# Designing a minibinder against an archaeal DUF4430 protein

The target is an archaeal protein containing a DUF4430 domain, and the sequence used may be just one domain of it. Its site combines strands bearing aromatic and methionine side chains with neighboring loops that mix hydrophobic and charged residues. The starting binder, 94 residues long, meets this surface with two helices, the loop between them and a strand.

Target sequence: MENEMLFGRPNSRTRINIDIFINFGNDEIFHKKIQAKPGISALDALAEVAQIDYLPDDSATAHHGAMVTGINGFKVDLHHFWMYYAFMNDQPGWSLPMCTPDSFAITGDCRLGWRYHTKADEADTLRYGPLYSSSCINKIRRCGRQF

Starting binder: MELSRDEFIREISEFLEEVVELYSDVDPNYVFRAVLIVIIYTAATKAGSKEYDYIREDNRLIIKLFFRDGEVITIEISLDEDGKLRFRIERRRE

This is the structural model for those sequences.
Amino acid sequence: MENEMLFGRPNSRTRINIDIFINFGNDEIFHKKIQAKPGISALDALAEVAQIDYLPDDSATAHHGAMVTGINGFKVDLHHFWMYYAFMNDQPGWSLPMCTPDSFAITGDCRLGWRYHTKADEADTLRYGPLYSSSCINKIRRCGRQF
Amino acid sequence: MELSRDEFIREISEFLEEVVELYSDVDPNYVFRAVLIVIIYTAATKAGSKEYDYIREDNRLIIKLFFRDGEVITIEISLDEDGKLRFRIERRRE
Repeated sequence: MENEMLFGRPNSRTRINIDIFINFGNDEIFHKKIQAKPGISALDALAEVAQIDYLPDDSATAHHGAMVTGINGFKVDLHHFWMYYAFMNDQPGWSLPMCTPDSFAITGDCRLGWRYHTKADEADTLRYGPLYSSSCINKIRRCGRQF
Repeated sequence: MELSRDEFIREISEFLEEVVELYSDVDPNYVFRAVLIVIIYTAATKAGSKEYDYIREDNRLIIKLFFRDGEVITIEISLDEDGKLRFRIERRRE
């Protein structure tokens, strides 16, 4: 099969760039860019840069998809959970995908943001995106600066 | 197993009471996914649940947790007609 770049744009056989951000719920955000084949899932993309724990979809009667329960030892519990968000080039910001990460196929360059949530930051995350910090949010509320 | 069944139900009830009180104005897609992840993980790792199933609809989430003694715990989170979150928990032995 011939692997040719279309002039001025990637084709379906080229690599895509995915920026993966992991916010552990502190002032520290891990970031790594990977190159992958189009169609890589958000779950597989995360697995290239972090150790993940997840509950696989192994039920024959229900297709629930995988659910991430831990990243680099930061595990889900009654007070903490992981969510992922996508920032696609043709959208004005972060969105919360409707599907589980193993079902979210990435076909072009994008950003993926994983956030280790507590209950205290859930509403702010939906408003400001997954990468904000408490100190940044206070500045945004005062001066309008965006992430 | 770190939690008895009664302790597990108490912990989940307290969690859900906080969810329905504080997050009724949050996007249901976010709330349902967060609730699902927390409940299933806690049940499996802290309460000995061996299997789970769930059904997610636009206005409700139903989670079934299966335990080795044959007990099934069903947890429902839903939006009422006023758009407010509510929950209920049922226990049943099979």

All structures and effects described here come from computational prediction, and none is measured. Each variant is built on the incumbent, the best design so far, and compared with it. Swapped residues belong to the binder, and the partners they touch belong to the target.

## Target Lys119 and the patch around Phe81

The first variant is E18L, in helix 1, where Glu18 lies against target Lys119 and forms a salt bridge with it. Predicted affinity is lower, and the complex cannot be modelled reliably. Leucine has no charge to offer the lysine, which may account for the loss.

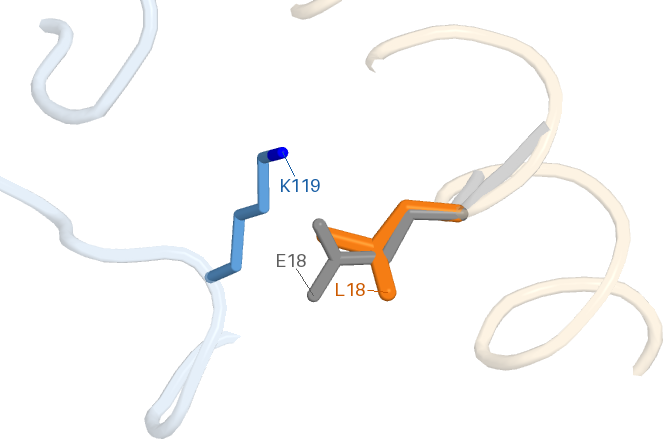
E18L near target Lys119, overlaid on the earlier pose, with the old side chain gray, the new one orange and target residues blue. Dashes in these pictures mark polar contacts in a single prediction; the description keeps to bonds found in a majority of the models.

Next comes Y30F + V38D + R56Q. In helix 2, Tyr30 touches target Phe81, Met83, Leu96, His117 and Glu122 and hydrogen-bonds to His117, while Val38 meets Leu78 and Phe81. Arg56, in strand 1, grazes Met98. The predicted effect is negative, and the binder's placement becomes uncertain. An aspartate facing hydrophobic residues is a plausible cause, but the three swaps cannot be separated here.

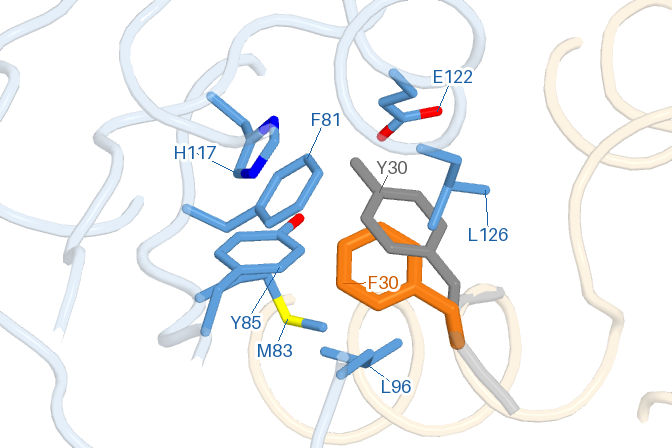
Y30F overlaid on the earlier pose, among target residues including Phe81, Met83 and His117.

Y30L + Y41F + Y52V replaces three tyrosines: Tyr30 in that same patch, Tyr41 of helix 2 against target Thr69 and Val76, and Tyr52 of strand 1 against Met67. This variant has lower predicted affinity and no dependable docking arrangement. Two rings and all three hydroxyls disappear together, so no single loss can be blamed.

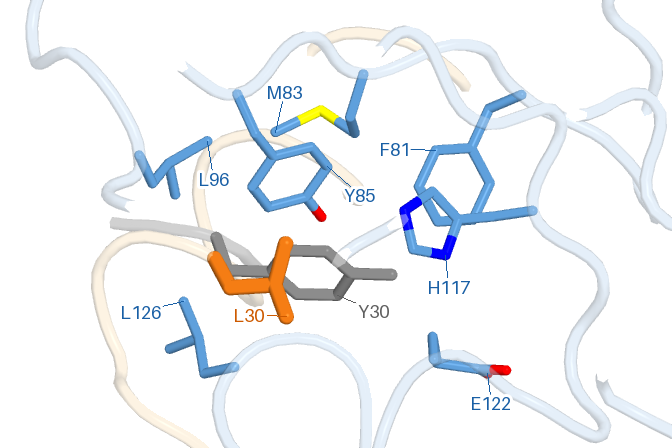
Y30L with surrounding target residues, including Phe81, Met83 and Leu96.

Y30F alone removes only the hydroxyl that allows Tyr30 to hydrogen-bond to target His117. Predicted affinity is much higher, and this variant becomes the incumbent. Phe30 keeps all the tyrosine's neighbors and adds Ala120. The patch probably suits a nonpolar ring, with burial of the hydroxyl costing more than its bond repays. In hindsight, the earlier failure containing Y30F points toward V38D, R56Q or both.

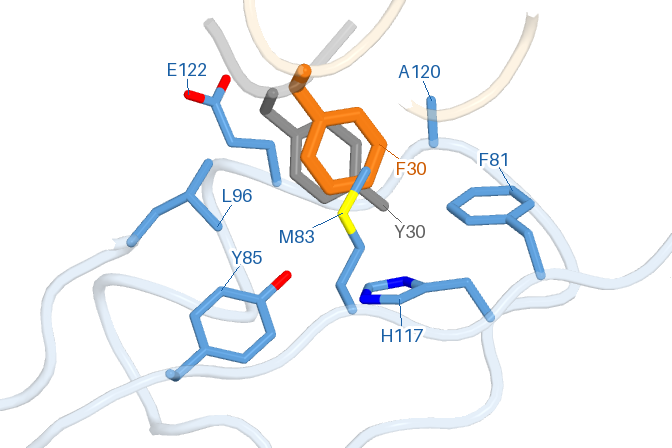
Y30F beside target Phe81, Met83, Leu96, His117 and Ala120.

## The binder's two helices

Y41R changes a helix 2 tyrosine that now rests against target Thr69, Lys75 and Val76. The predicted effect is negative. Arg41 still reaches Thr69 and Val76 but brings a positive charge close to Lys75, and repulsion between the two is a likely explanation.

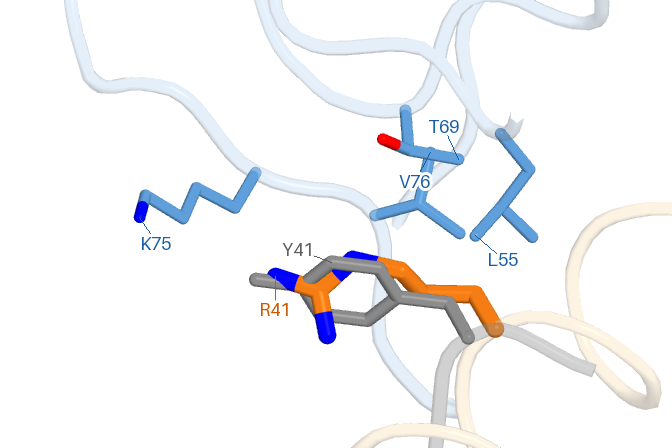
Y41R near target Leu55, Thr69, Lys75 and Val76.

With V38K, lysine replaces the valine seated against target Leu78 and Phe81. Predicted affinity is far lower, and no trustworthy pose emerges. A long, charged side chain presumably fits poorly in this compact hydrophobic space.

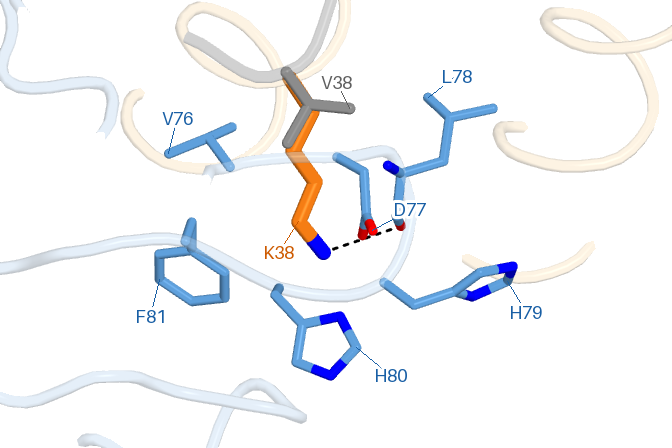
V38K beside the target stretch from Val76 to Phe81.

F30I puts a branched aliphatic residue in place of the ring touching target Phe81, Met83, Leu96, His117, Ala120 and Glu122. The predicted effect is strongly negative. Ile30 contacts only Met83 and Leu126, although binder Arg33 picks up Leu96. Hydrophobicity alone seems insufficient, and spanning this patch probably takes a broad, flat ring.

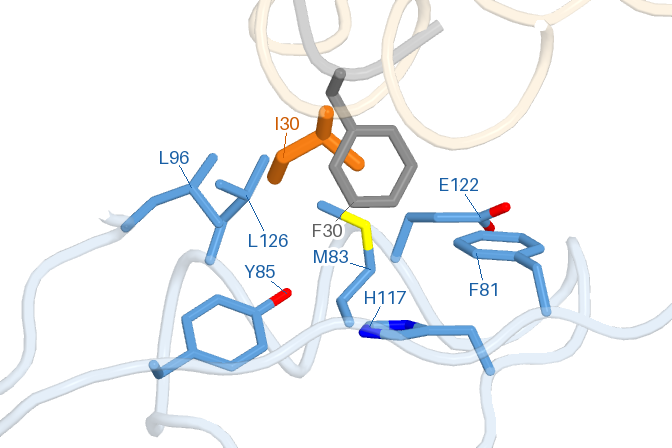
F30I among target residues including Phe81, Met83, His117 and Leu126.

In helix 1, E11W enlarges a glutamate that leans on target Leu78. Predicted affinity ends up much lower, with the binder's position unresolved. The indole may be too bulky, though the single original contact does little to explain so large a loss.

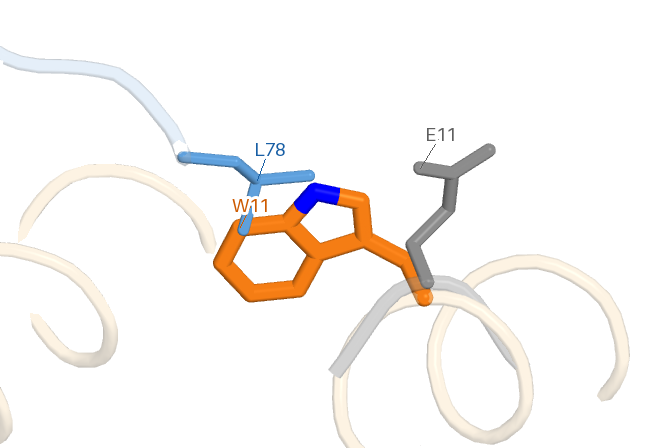
E11W near target Leu78, overlaid on the earlier pose.

## The binder's strand, loop and adjoining helix

Y52V, now on its own, shortens the strand 1 residue that covers target Met67. The predicted effect is negative. Val52 loses Met67 and only brushes Ala60 and Thr61, suggesting that valine lacks the necessary reach.

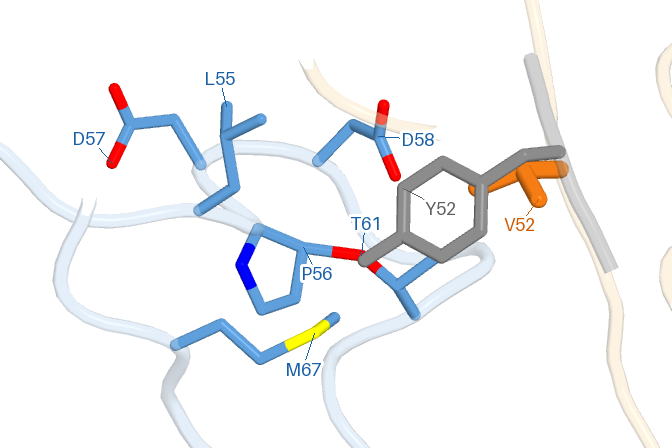
Y52V with target residues including Leu55, Thr61 and Met67.

Y23E alters the loop between the helices, where Tyr23 touches target Lys119 and Ala120. Predicted affinity is lower. Glu23 finds no consistent partner despite its opposite charge to Lys119, while binder Phe15 gains contact with that lysine. Nonpolar contact may matter more here than charge.

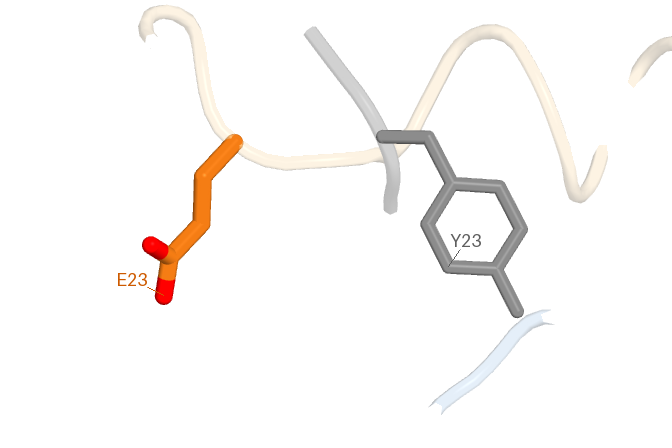
Y23E with the old binder overlaid on the new pose and no target residue near enough to draw.

R33F + V38A + Y52H spans helix 2 and the strand. Arg33 contacts target Met83 and hydrogen-bonds to the Pro97 backbone, Val38 meets Leu78 and Phe81, and Tyr52 meets Met67. The predicted effect is sharply negative, and the modelled complex is unreliable. Phenylalanine cannot donate arginine's side-chain hydrogen bonds, and alanine and histidine offer less nonpolar surface than their predecessors, so any of these could contribute.

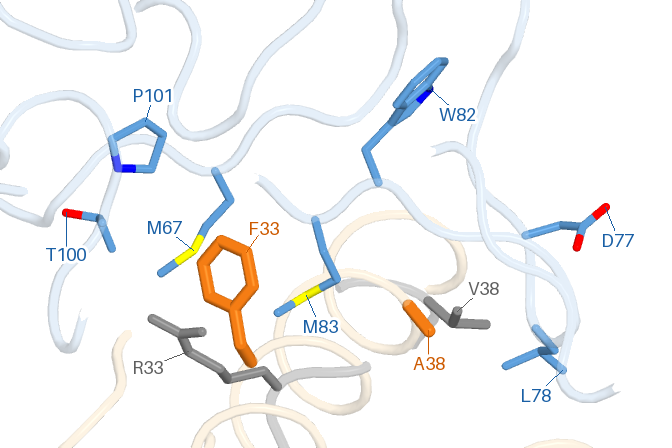
R33F and V38A with target residues including Met67, Leu78 and Met83.

In V26K + N29H + L36I, the loop's Val26 starts against target Ala120 and Glu122, while Asn29 and Leu36 of helix 2 touch Met98 and Met67, respectively. Predicted affinity is higher, making this the new incumbent. Lys26 hydrogen-bonds to the Ala123 backbone. His29 touches Leu96 and Met98 and bonds to the Pro97 backbone. Ile36 only skims Met67, and binder Phe30 loses Glu122. The new backbone bonds may drive the gain, but no swap is isolated.

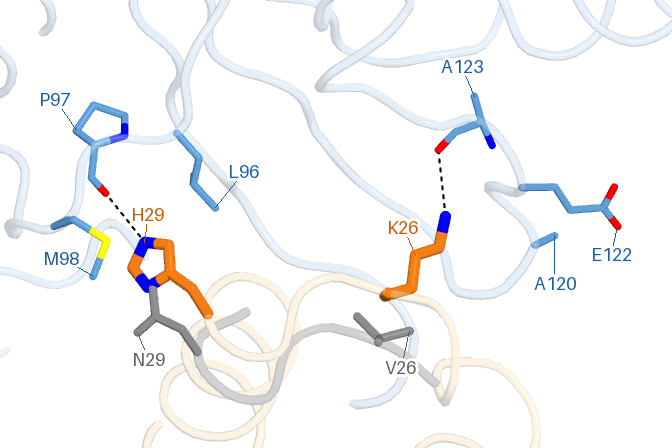
N29H and V26K near target Leu96, Pro97, Met98 and Ala123.

## Target Leu78, Met67 and the loop beyond His117

V38W places a large aromatic where Val38 meets target Leu78 and Phe81. Predicted affinity is far lower, and the binder cannot be placed with confidence. Since lysine also fails here, as do combinations containing aspartate or alanine, the position probably needs a hydrophobic side chain close to valine's size.

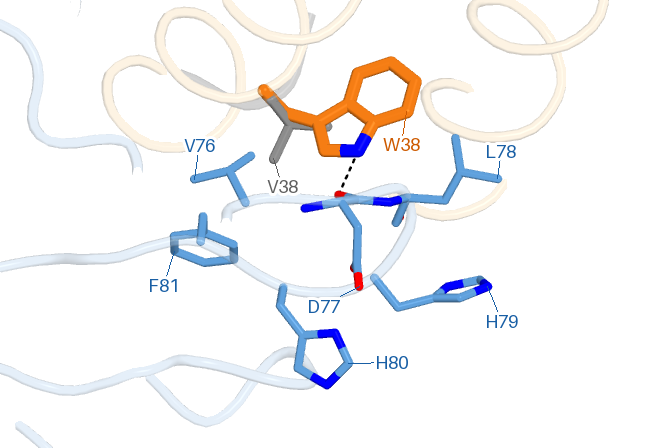
V38W beside target residues including Val76, Leu78 and Phe81.

K26Y replaces the loop lysine that hydrogen-bonds to the backbone of target Ala123. The predicted effect is negative. Tyr26 lies against Glu122, binder Phe30 regains that same residue, and binder Tyr23 gains Lys119. These contacts apparently do not make up for losing the bond and a positive charge near target Asp121 and Glu122.

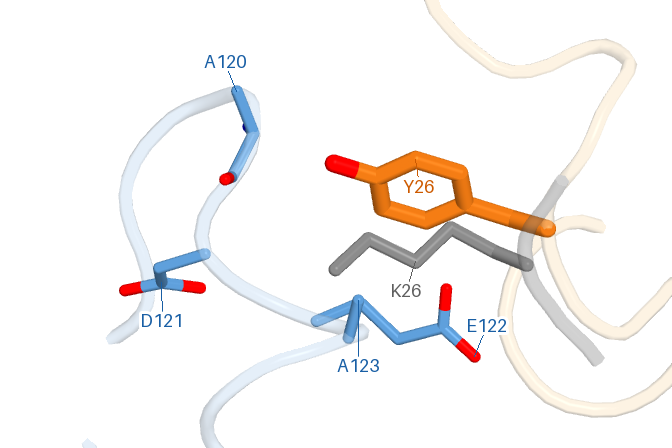
K26Y beside target Ala120, Asp121, Glu122 and Ala123.

I37T introduces a smaller, more polar residue where Ile37 of helix 2 touches target Met67 and Val76. Predicted affinity is essentially unchanged, so the incumbent stays. Thr37 keeps only Val76, and binder Tyr52 also loses Met67. New hydrogen bonds, from binder Tyr23 to the Lys119 backbone and from binder Asp53 to Thr61, may offset those losses.

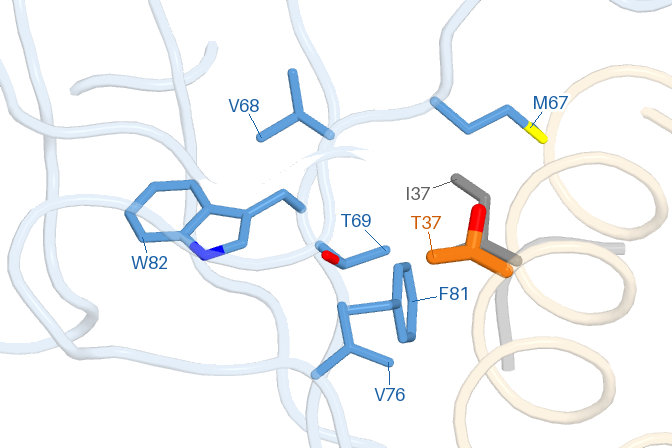
I37T with target residues including Met67, Thr69 and Val76.

Y23M returns to the loop tyrosine, which in this incumbent makes only glancing contact with target Phe81, Thr118 and Lys119. The predicted effect is positive, and the variant takes over as incumbent. Met23 settles against Lys119, binder Leu22 gains Lys119 and Ala120, and binder Lys26 bonds to the Asp121 backbone. A flexible, nonpolar side chain may let the loop sit closer, which would also fit glutamate's poor showing.

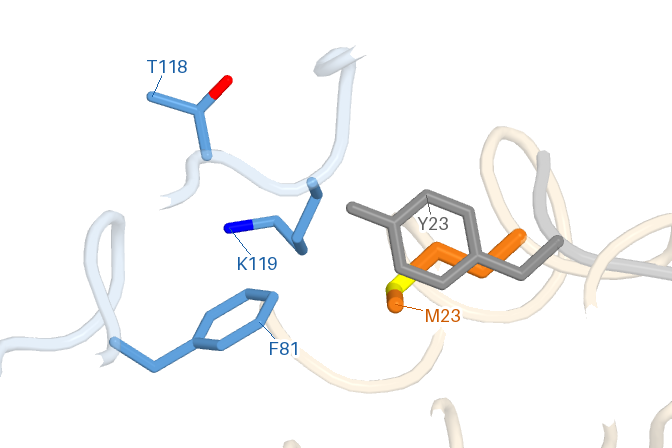
Y23M near target Phe81, Thr118 and Lys119.

L22E + R33Q + A34V touches both helices. Leu22 contacts target Lys119 and Ala120, and Ala34 contacts Phe81. Arg33 rests on Met83 and now bonds to the backbones of Pro97, Met98 and Cys99. Predicted affinity is much lower. Glu22 hardly reaches Lys119, Gln33 keeps Met83 without the backbone bonds, and Val34 still meets Phe81.

Elsewhere, binder Phe15 loses Lys119, Thr42 loses Leu78, and Lys26 trades its Asp121 bond for contact with Glu122, while Tyr52 gains Asp58. Losing the arginine's bonds and the leucine's packing could both matter, but their shares are unknown.

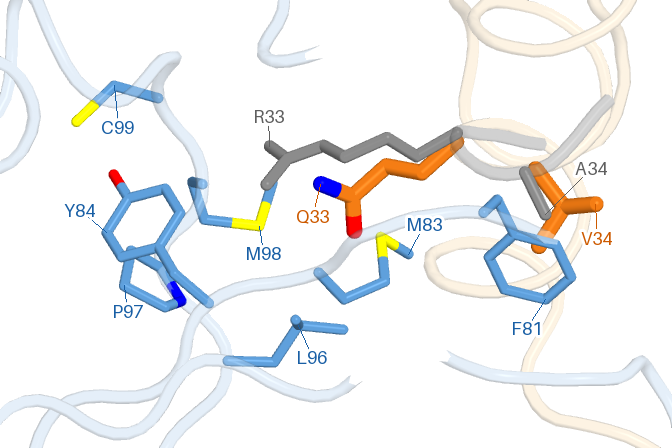
R33Q and A34V near target Phe81, Met83, Pro97, Met98 and Cys99.

## The whole interface

The best design carries Y23M + V26K + N29H + Y30F + L36I. Its predicted affinity is far higher than that of the starting binder, and its interface is modelled with confidence.

Final binder: MELSRDEFIREISEFLEEVVELMSDKDPHFVFRAVIIVIIYTAATKAGSKEYDYIREDNRLIIKLFFRDGEVITIEISLDEDGKLRFRIERRRE

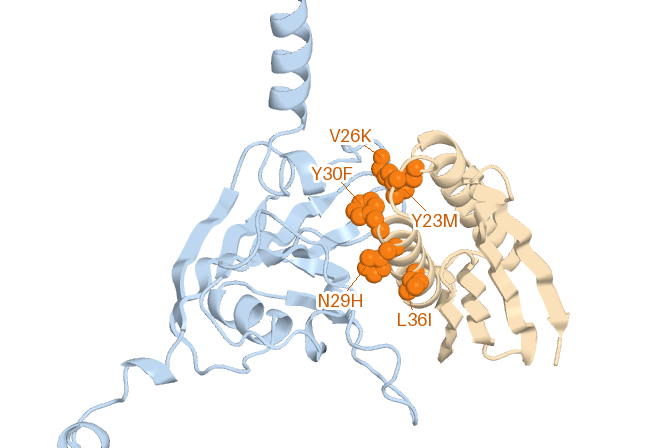
The final complex, with the target pale blue, the binder pale orange and side chains that differ from the start shown as orange spheres.

The predictions favor a hydrophobic center on binder helix 2. Position 30 wants phenylalanine against target Phe81, Met83, Leu96 and His117, in preference to tyrosine or isoleucine. Position 38 does best with valine against Leu78 and Phe81, and charge or bulk should be avoided there. Position 37 tolerates threonine.

Around that center, the predictions favor binder Glu18 pairing with target Lys119, flexible Met23 beside it, and Lys26 reaching the backbone of the acidic target loop. Binder Tyr41 and Tyr52 are worth keeping against Val76 and Met67. Binder Leu22 offers nonpolar contact, and His29 and Arg33 bond to the target backbone around Pro97, though these three are changed only in combinations. The modelled results argue against arginine at binder position 41 near target Lys75, glutamate at 23, tyrosine at 26 and tryptophan at 11.